# Fitting a nanobody to a bacterial DUF2188 protein

A surface that mixes acidic, basic and nonpolar side chains is awkward to bind, because a charge that suits one residue may repel its neighbour. The site on this bacterial DUF2188 domain-containing protein poses that problem: its strands and loops present a lysine among glutamates, histidines, an isoleucine and exposed backbone.

Target sequence: MDNYHVTKAEDKWVLTKEGNSRPSKTAATKDEIITLTHSYMTGKTASVKIHKQDGTIQEERTYPRTSDPRKSKG

Starting nanobody: QVQLQESGGGLVQAGGSLRLSCAASGSTSGIERDGWYRQAPGKQRELVAAIENSGYTYYANSVKGRFTISRDNAANTVYLQMNSLKPEDTAVYYCNVSTRAGRGTFESYWGQGTQVTVSS

This is the structural model for those sequences.
């Protein structure tokens, strides 16, 4: 299983695979990078740790997502 | 619950070195990530370095190549080796741990801080 982080880098948000120096995705806002991450993880088996702006860990999302009606968006 | 105790701060001349320690006690088995943060007067607290259970490390650009984070799992202690110190590294340094709280969420715990002062 691959491990990724969503972090703030300078004035951008990035999705980066552990061990890689180059981001897999980059976006201007946290909401945008999270959306890109969701799409990018289609068909992948991965863990994504989502960080706050201060660098602490907010949450971890595992892909593929298990069913949770409150987390699904239609 | 996790209690954190920082040590190793002090006064040092520019170009010098210090080693900070953060000892964790309490319910330490759930710790996923240890981090060092710093807060200079009049500034917001910022992440300096972090180390995850997996061994993955992160460094702020301002400290890359000068600071090294490491962990002694037997002692439940995380270290920050700070070399080539500059006056702009002057701050209170805080240890933080993130513990897993279920369903993909995390709890944060903070130490009281240790002062690092770098004189020119």
């Amino acid at each position: 299983m691959d491990n990724y982080h969503v972090t703030k880098a300078e004035d951008k948000w990035v999705l980066t695979k552990e061990g890689n120096s180059r981001p897999s995705k980059t976006a201007a806002t946290k909401d945008e990078i999270i959306t890109l991450t969701h799409s990018y993880m289609t068909g992948k088996t991965a863990s994504v740790k989502i960080h706050k702006q201060d660098g602490t860990i907010q949450e971890e999302r595992t892909y593929p997502r298990t069913s949770d009606p409150r987390k699904s968006k239609g | 619950q996790v209690q954190l105790q920082e040590s190793g701060g002090g006064l040092v001349q520019a170009g010098g070195s210090l080693r900070l320690s953060c000892a964790a006690s309490g319910s330490t088995s759930g710790i996923e990530r240890d981090g060092w943060y710093r807060q200079a007067p009049g500034k917001q607290r910022e992440l300096v370095a972090a180390i995850e259970n997996s061994g993955y490390t992160y460094y702020a650009n301002s400290v890359k190549g000068r600071f090294t984070i490491s962990r002694d799992n037997a002692a439940n202690t995380v270290y920050l080796q700070m070399n080539s110190l500059k006056p702009e590294d002057t701050a209170v340094y805080y240890c933080n741990v993130s513990t897993r709280a279920g369903r993909g969420t995390f709890e944060s715990y903070w130490g009281q801080g240790t002062q690092v002062t770098v004189s020119s």

Every structure and every effect on binding described here comes from computation, not from experiment. Residues are numbered sequentially along each chain, not by an antibody scheme. Each candidate is built from and compared with the reference, the best design so far.

## 1. Positions 32 and 33

What happens with threonine in place of Glu32 and lysine in place of Arg33 in the binder's CDR1? Glu32 forms a salt bridge with target Lys49, while Arg33 hydrogen-bonds to the backbone of target Gly55 and lies against target Ile57.

Predicted affinity falls sharply, and the starting design stays. No reliable binding pose emerges. Threonine cannot form the salt bridge, and lysine lacks arginine's spread of hydrogen-bond donors, so either could be responsible.

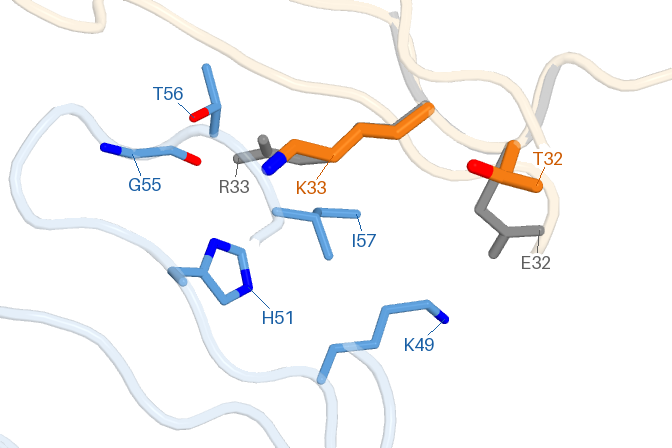
Thr32 and Lys33 are overlaid on the earlier pose near target Lys49, Gly55 and Ile57, with old side chains gray, new ones orange and target residues blue. Only one of the repeated predictions is pictured each time, with dashes for its possible hydrogen bonds; only those that persist from model to model count as bonds in the text.

## 2. Positions 32 and 104

How does the binder fare with tyrosine in place of both Glu32 and Gly104? Glu32 pairs with target Lys49, and Gly104, in CDR3, shares a backbone hydrogen bond with target Glu60.

The pair is predicted to be deleterious and is dropped. The candidate cannot be placed with confidence, perhaps because a charge pair is gone or a ring crowds the closely approaching backbones.

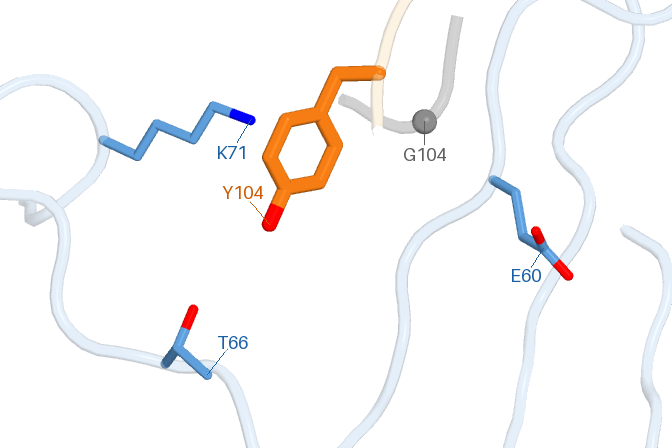
Tyrosine in place of Gly104 is overlaid on the earlier pose near target Glu60, Thr66 and Lys71.

## 3. Positions 58 and 99

What follows from methionine in place of Tyr58 in CDR2 and valine in place of Thr99 in CDR3? Neither original residue touches the target consistently.

Predicted affinity rises greatly, and this candidate becomes the reference. Met58 rests against target His5, Val99 makes no steady contact, and framework Tyr37 loses its hydrogen bond to the backbone of target Thr56. Flexible methionine may fit the histidine ring better, or valine may steady CDR3, but their contributions cannot be separated.

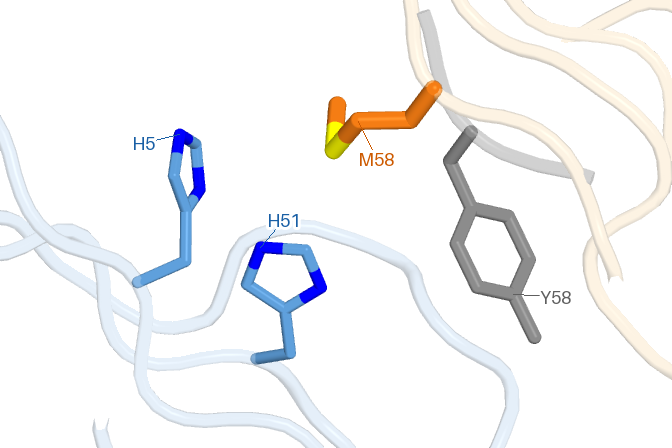
Methionine in place of Tyr58 is shown with target His5 and His51.

## 4. Positions 33 and 96

What is the effect of asparagine in place of Arg33 and threonine in place of Asn96? In this reference Arg33 hydrogen-bonds to target His51 while keeping its contacts with target Gly55 and Ile57. Asn96, in CDR3, only grazes target Thr56.

A large predicted loss leaves the reference unchanged. The pose is uncertain, though asparagine is plausibly too short to reach arginine's partners.

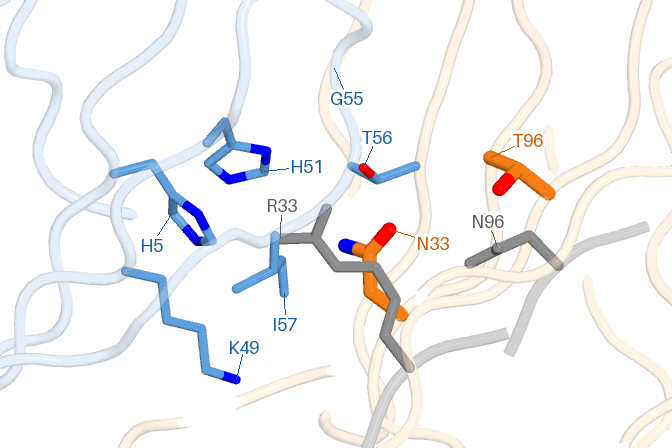
The new Asn33 and Thr96 appear with target His51, Gly55, Thr56 and Ile57.

## 5. Positions 52 and 54

How does CDR2 respond to methionine in place of Glu52 and threonine in place of Ser54? Glu52 forms a salt bridge with target Lys49 but sits near the like charge of target Glu18. Ser54 has no steady partner.

The mutations are predicted to be beneficial, and both pass into the new reference. Met52 lies against target His5 and Lys49, while Thr54 touches and hydrogen-bonds to target Glu18. Elsewhere, binder Tyr37 trades its packing for a hydrogen bond to the backbone of target Asp54, binder Arg33 loses its bond to target His51, and binder Glu32 nears target Glu60. Replacing repulsion at target Glu18 with a hydrogen bond probably helps outweigh the lost salt bridge.

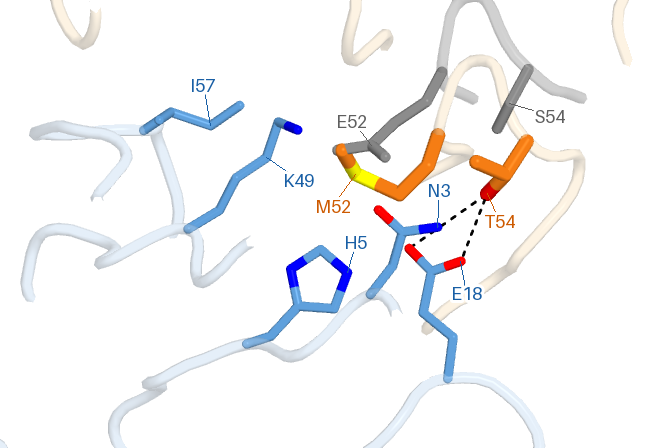
The new Met52 and Thr54 appear with target His5, Glu18 and Lys49.

## 6. Positions 96 and 100

What comes of leucine in place of Asn96 and lysine in place of Arg100 in CDR3? Asn96 brushes target Thr56, and Arg100 forms a salt bridge with target Glu60 near the positive target Lys49.

Predicted affinity drops steeply, so neither is kept. Yet Lys100 retains the salt bridge, Leu96 packs against target Thr56, and further contacts appear elsewhere. The contacts do not explain this result.

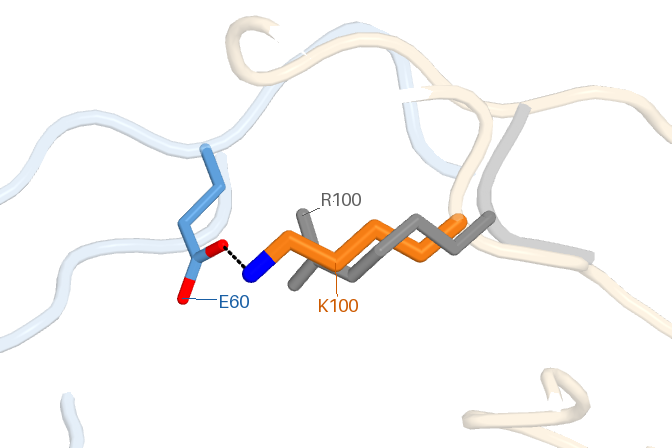
Lysine in place of Arg100 is shown with target Glu60.

## 7. Positions 56 and 96

What if the binder has aspartate in place of Tyr56 and tryptophan in place of Asn96? Tyr56, in CDR2, lies against target His5 and Glu18, while Asn96 scarcely reaches target Thr56.

This is predicted to be very harmful, and the reference stands. The binder adopts a different pose, with Trp96 against target Thr35, His38 and Ser39, and Asp56 near the like charge of target Asp31. An acid beside target Glu18, or tryptophan's bulk, may disfavor the original arrangement.

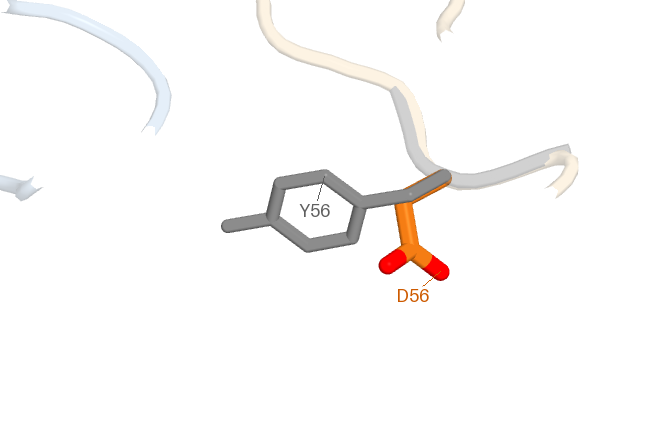
Aspartate in place of Tyr56 is shown with the old binder overlaid on the new pose and no target residue near enough to draw.

## 8. Positions 100 and 106

How does CDR3 fare with glutamine in place of Arg100 and glutamate in place of Phe106? Arg100 pairs with target Glu60, and Phe106 rests on target Ile57 and Glu59.

The predicted loss is large, and the candidate is set aside. No dependable pose is found. Removing a positive charge and turning a nonpolar ring into an acid probably suits this acidic strand poorly.

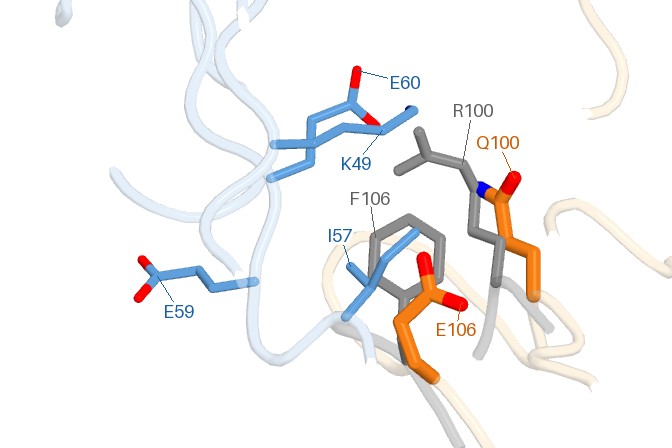
The new Gln100 and Glu106 appear with target Ile57, Glu59 and Glu60.

## 9. Positions 56 and 104

What changes with serine in place of Tyr56 and asparagine in place of Gly104? The tyrosine spans target His5 and Glu18, and the glycine bonds to the backbone of target Glu60.

Predicted affinity falls, and the reference holds. Asn104 preserves the backbone bond, while Ser56 touches target Glu18 but misses target His5. Lost ring packing is a likely cause, although asparagine may carry its own cost.

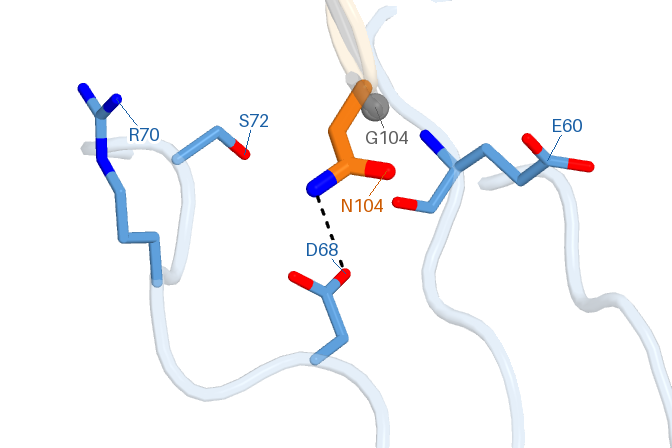
Asparagine in place of Gly104 is shown with target Glu60, Asp68, Arg70 and Ser72.

## 10. Positions 56 and 104

What about arginine in place of Tyr56 and serine in place of Gly104? The same contacts are involved: ring packing with target His5 and Glu18, and the backbone bond to target Glu60.

The combination is predicted to be strongly deleterious and is discarded. The pose shifts, with Arg56 forming a salt bridge to target Asp31 and Ser104 hydrogen-bonding to target Thr62. These new partners apparently cannot make up for the original fit.

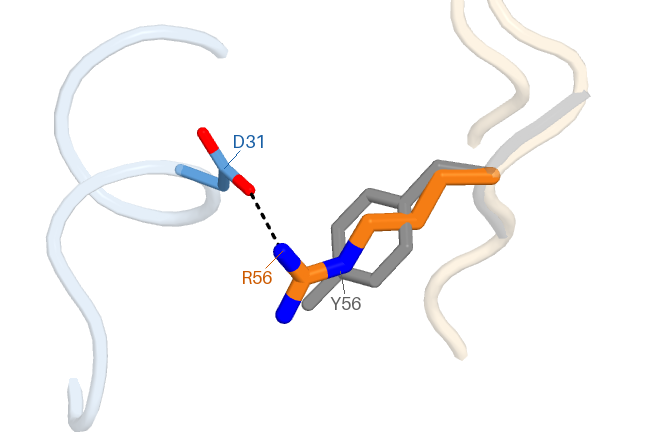
Arginine in place of Tyr56 appears with target Asp31, the old binder overlaid on the new pose.

## 11. Positions 58 and 98

What results from glutamate in place of Met58 and asparagine in place of Ser98? Met58 now only skims target His51. Ser98, in CDR3, touches target Ile57 and hydrogen-bonds to its backbone.

The pair is predicted to be roughly neutral, and the reference is retained. Glu58 has no steady contact. Asn98 keeps both of serine's interactions and, along with framework Trp110, gains contact with target Thr56. Position 58 seems peripheral in this design, though opposing effects could be cancelling.

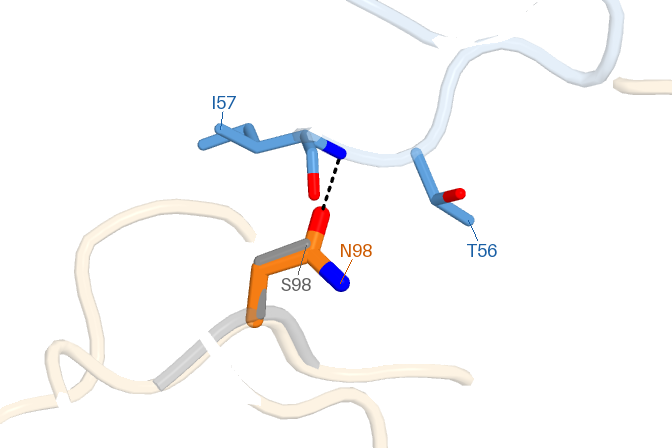
Asparagine in place of Ser98 is shown with target Thr56 and Ile57.

## 12. Positions 54 and 56

How does the binder do with aspartate in place of Thr54 and leucine in place of Tyr56? Thr54 hydrogen-bonds to target Glu18, and Tyr56 lies against that glutamate and target His5.

Predicted affinity falls a long way, and both mutations are dropped. There is no trustworthy pose to inspect. Aspartate probably repels the glutamate, and leucine may be a poor substitute for a flat ring.

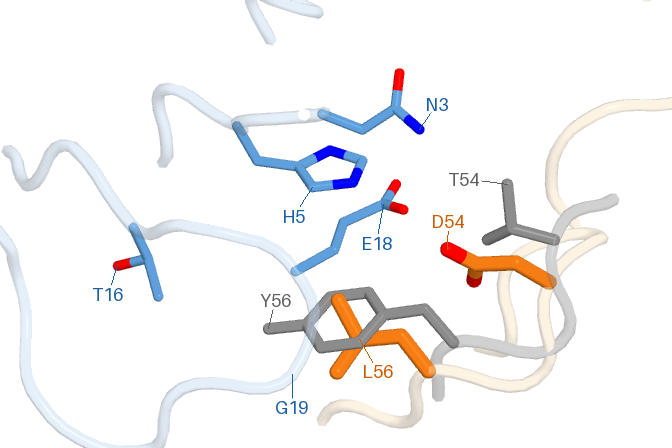
The new Asp54 and Leu56 appear with target His5 and Glu18.

## 13. Positions 100 and 106

What happens with leucine in place of both Arg100 and Phe106? The arginine bridges to target Glu60, and the phenylalanine covers target Ile57 and Glu59.

A large predicted loss keeps the reference in place. The binding geometry is unresolved. Leucine cannot pair with a charge and may cover less surface than phenylalanine, so both mutations are suspects.

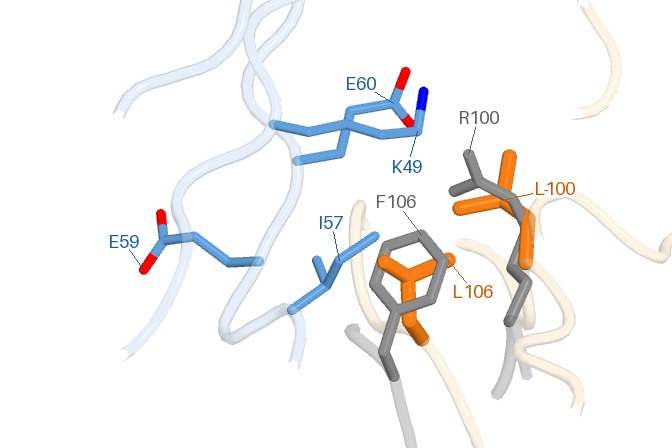
The new Leu100 and Leu106 appear with target Ile57, Glu59 and Glu60.

## 14. Positions 56 and 100

What follows from glycine in place of Tyr56 and leucine in place of Arg100? Tyr56 contacts target His5 and Glu18, while Arg100 pairs with target Glu60.

Together they are predicted to be very harmful and are not kept. Gly56 hardly reaches target Glu18, and Leu100 has no steady partner. Binder Phe106 gains packing and a backbone bond with target Gln58, seemingly too little to replace a ring and a salt bridge.

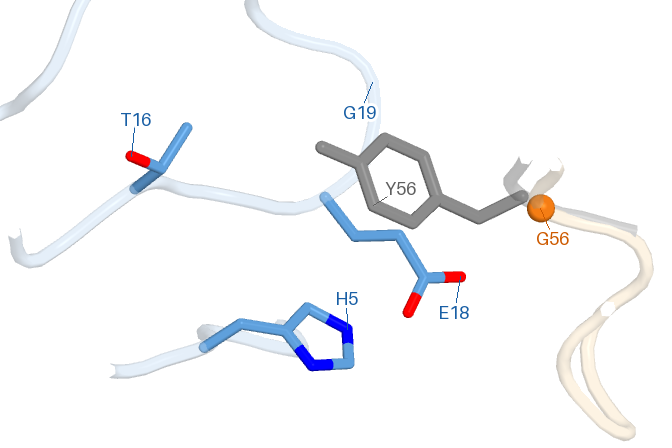
Glycine in place of Tyr56 is shown with target His5, Thr16 and Glu18.

## 15. Positions 98 and 100

What is the effect of threonine in place of Ser98 and leucine in place of Arg100? Ser98 bonds to the backbone of target Ile57, and Arg100 to the side chain of target Glu60.

Predicted affinity falls sharply, so the reference stays. Thr98 touches target Ile57 without the hydrogen bond, Leu100 makes no lasting contact, and binder Gly104 loses its backbone bond to target Glu60. The likely cause is the combined loss of CDR3's polar attachments.

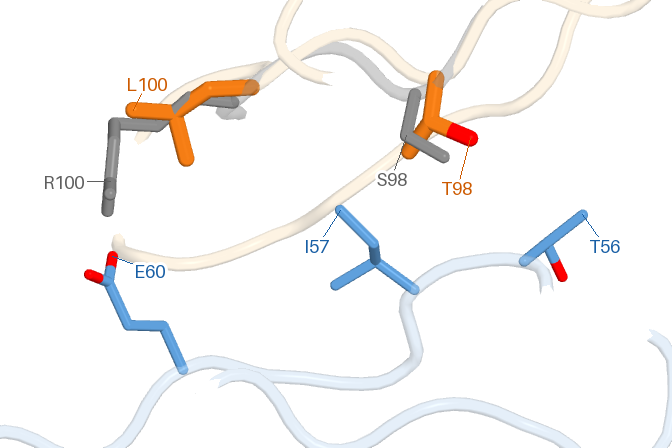
The new Thr98 and Leu100 appear with target Thr56, Ile57 and Glu60.

## 16. Positions 96 and 108

How does CDR3 respond to arginine in place of Asn96 and tyrosine in place of Ser108? Both original residues make only glancing contact with target Thr56.

The candidate shows a large predicted loss and is discarded. It has no well-defined pose. These lightly contacting positions may lack room for bulky side chains, though that would not account for the earlier candidate with Thr96, which also lacks Arg33.

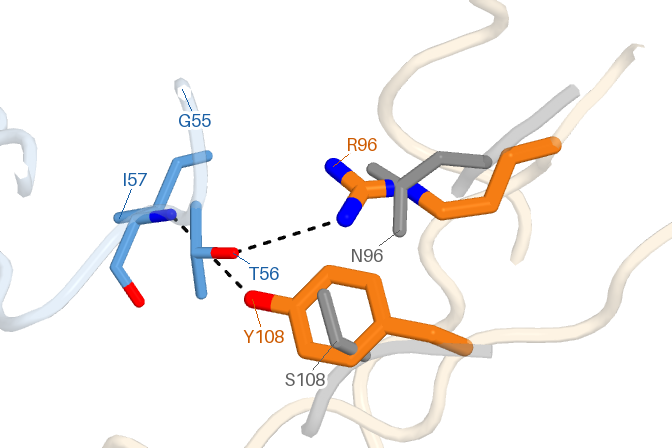
The new Arg96 and Tyr108 appear with target Gly55, Thr56 and Ile57.

## 17. Positions 32 and 56

What comes of tyrosine in place of Glu32 and threonine in place of Tyr56? Glu32 pairs with target Lys49 while lying near target Glu60, and Tyr56 rests on target His5 and Glu18.

The mutations are predicted to be strongly deleterious and are left behind. Both new residues hydrogen-bond to target Glu18, and Tyr32 lies against target Lys49 and Ile57. However, the salt bridge is gone and binder Met52 loses contact with target His5 and Lys49, which probably outweighs the additions.

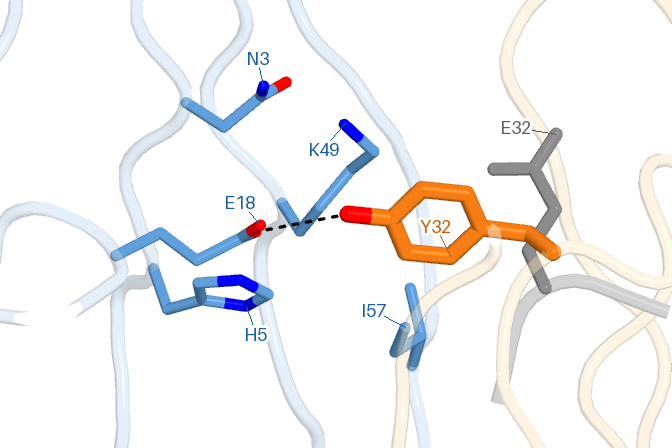
Tyrosine in place of Glu32 is shown with target Glu18, Lys49 and Ile57.

## 18. Positions 33 and 52

What if the binder has isoleucine in place of Arg33 and glutamate in place of Met52? Arg33 engages target Ile57 and the backbone of target Gly55, while Met52 touches target His5 and Lys49.

Predicted affinity drops greatly, and the reference is unchanged. Ile33 packs against target Lys49 and Ile57 but lacks the backbone bond. Glu52 hydrogen-bonds to target His5 yet sits near target Glu18, which loses its bond to binder Thr54. Renewed repulsion and lost hydrogen bonds may both contribute.

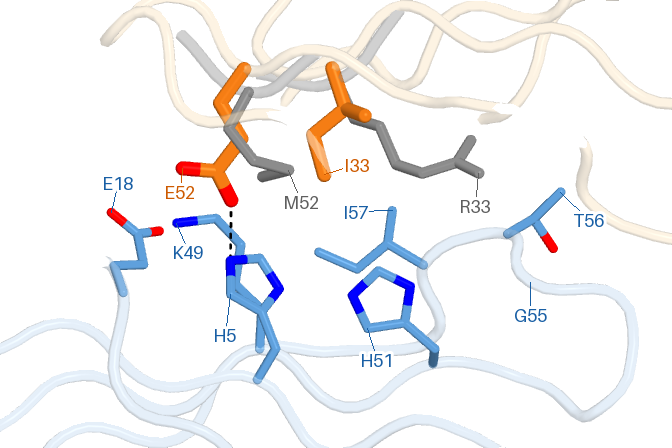
The new Ile33 and Glu52 appear with target His5, Glu18, Lys49 and Ile57.

## 19. Positions 54 and 56

What results from isoleucine in place of Thr54 and asparagine in place of Tyr56? Thr54 hydrogen-bonds to target Glu18, and Tyr56 covers target His5 and Glu18.

The predicted loss is large, and neither mutation is kept. Ile54 still touches target Glu18 but has no hydroxyl to offer, and Asn56 makes no steady contact. Losing both the bond and the ring probably loosens CDR2.

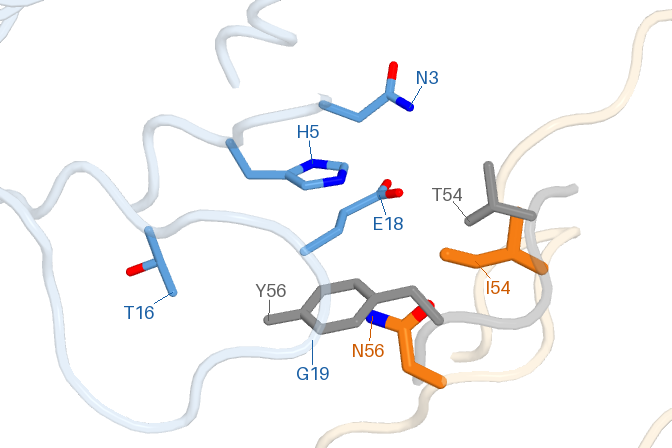
The new Ile54 and Asn56 appear with target His5, Thr16 and Glu18.

## What the predictions favor

The best design is candidate 5, with a large predicted gain over the start. It carries methionine in place of Glu52, threonine in place of Ser54, methionine in place of Tyr58 and valine in place of Thr99.

Final sequence: QVQLQESGGGLVQAGGSLRLSCAASGSTSGIERDGWYRQAPGKQRELVAAIMNTGYTMYANSVKGRFTISRDNAANTVYLQMNSLKPEDTAVYYCNVSVRAGRGTFESYWGQGTQVTVSS

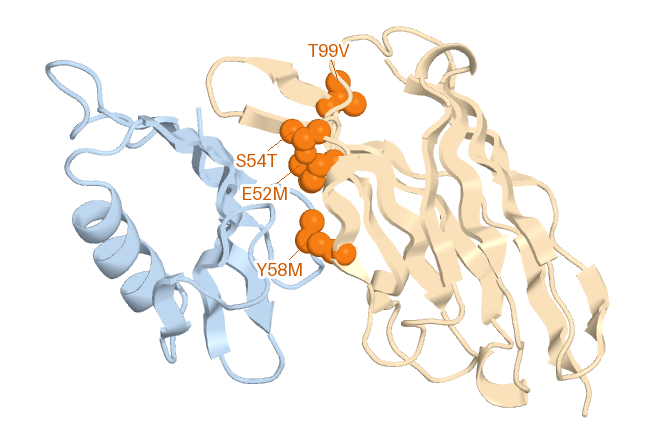
The final complex shows the target in pale blue and the binder in pale orange, with side chains that differ from the start as orange spheres.

Because every candidate pairs two mutations, preferences at single positions are inferences. Around target His5, Glu18 and Lys49, the predictions favor uncharged CDR2 side chains: flexible, nonpolar Met52, a hydrogen-bonding hydroxyl at Thr54 and the aromatic ring of Tyr56. In CDR1 they favor acidic Glu32 facing target Lys49, and long Arg33 reaching the backbone of target Gly55.

In CDR3 they favor a small polar residue at 98 for the backbone of target Ile57, Arg100 and Gly104 for target Glu60, and aromatic Phe106 over target Ile57 and Glu59. Binder Met58 and Val99 together bring the largest predicted gain, although neither is a main contact in the final complex.

The predictions argue against acids near target Glu18, bulky side chains at binder position 96, and giving up the binder's contacting arginines or rings, even when a replacement brings new contacts.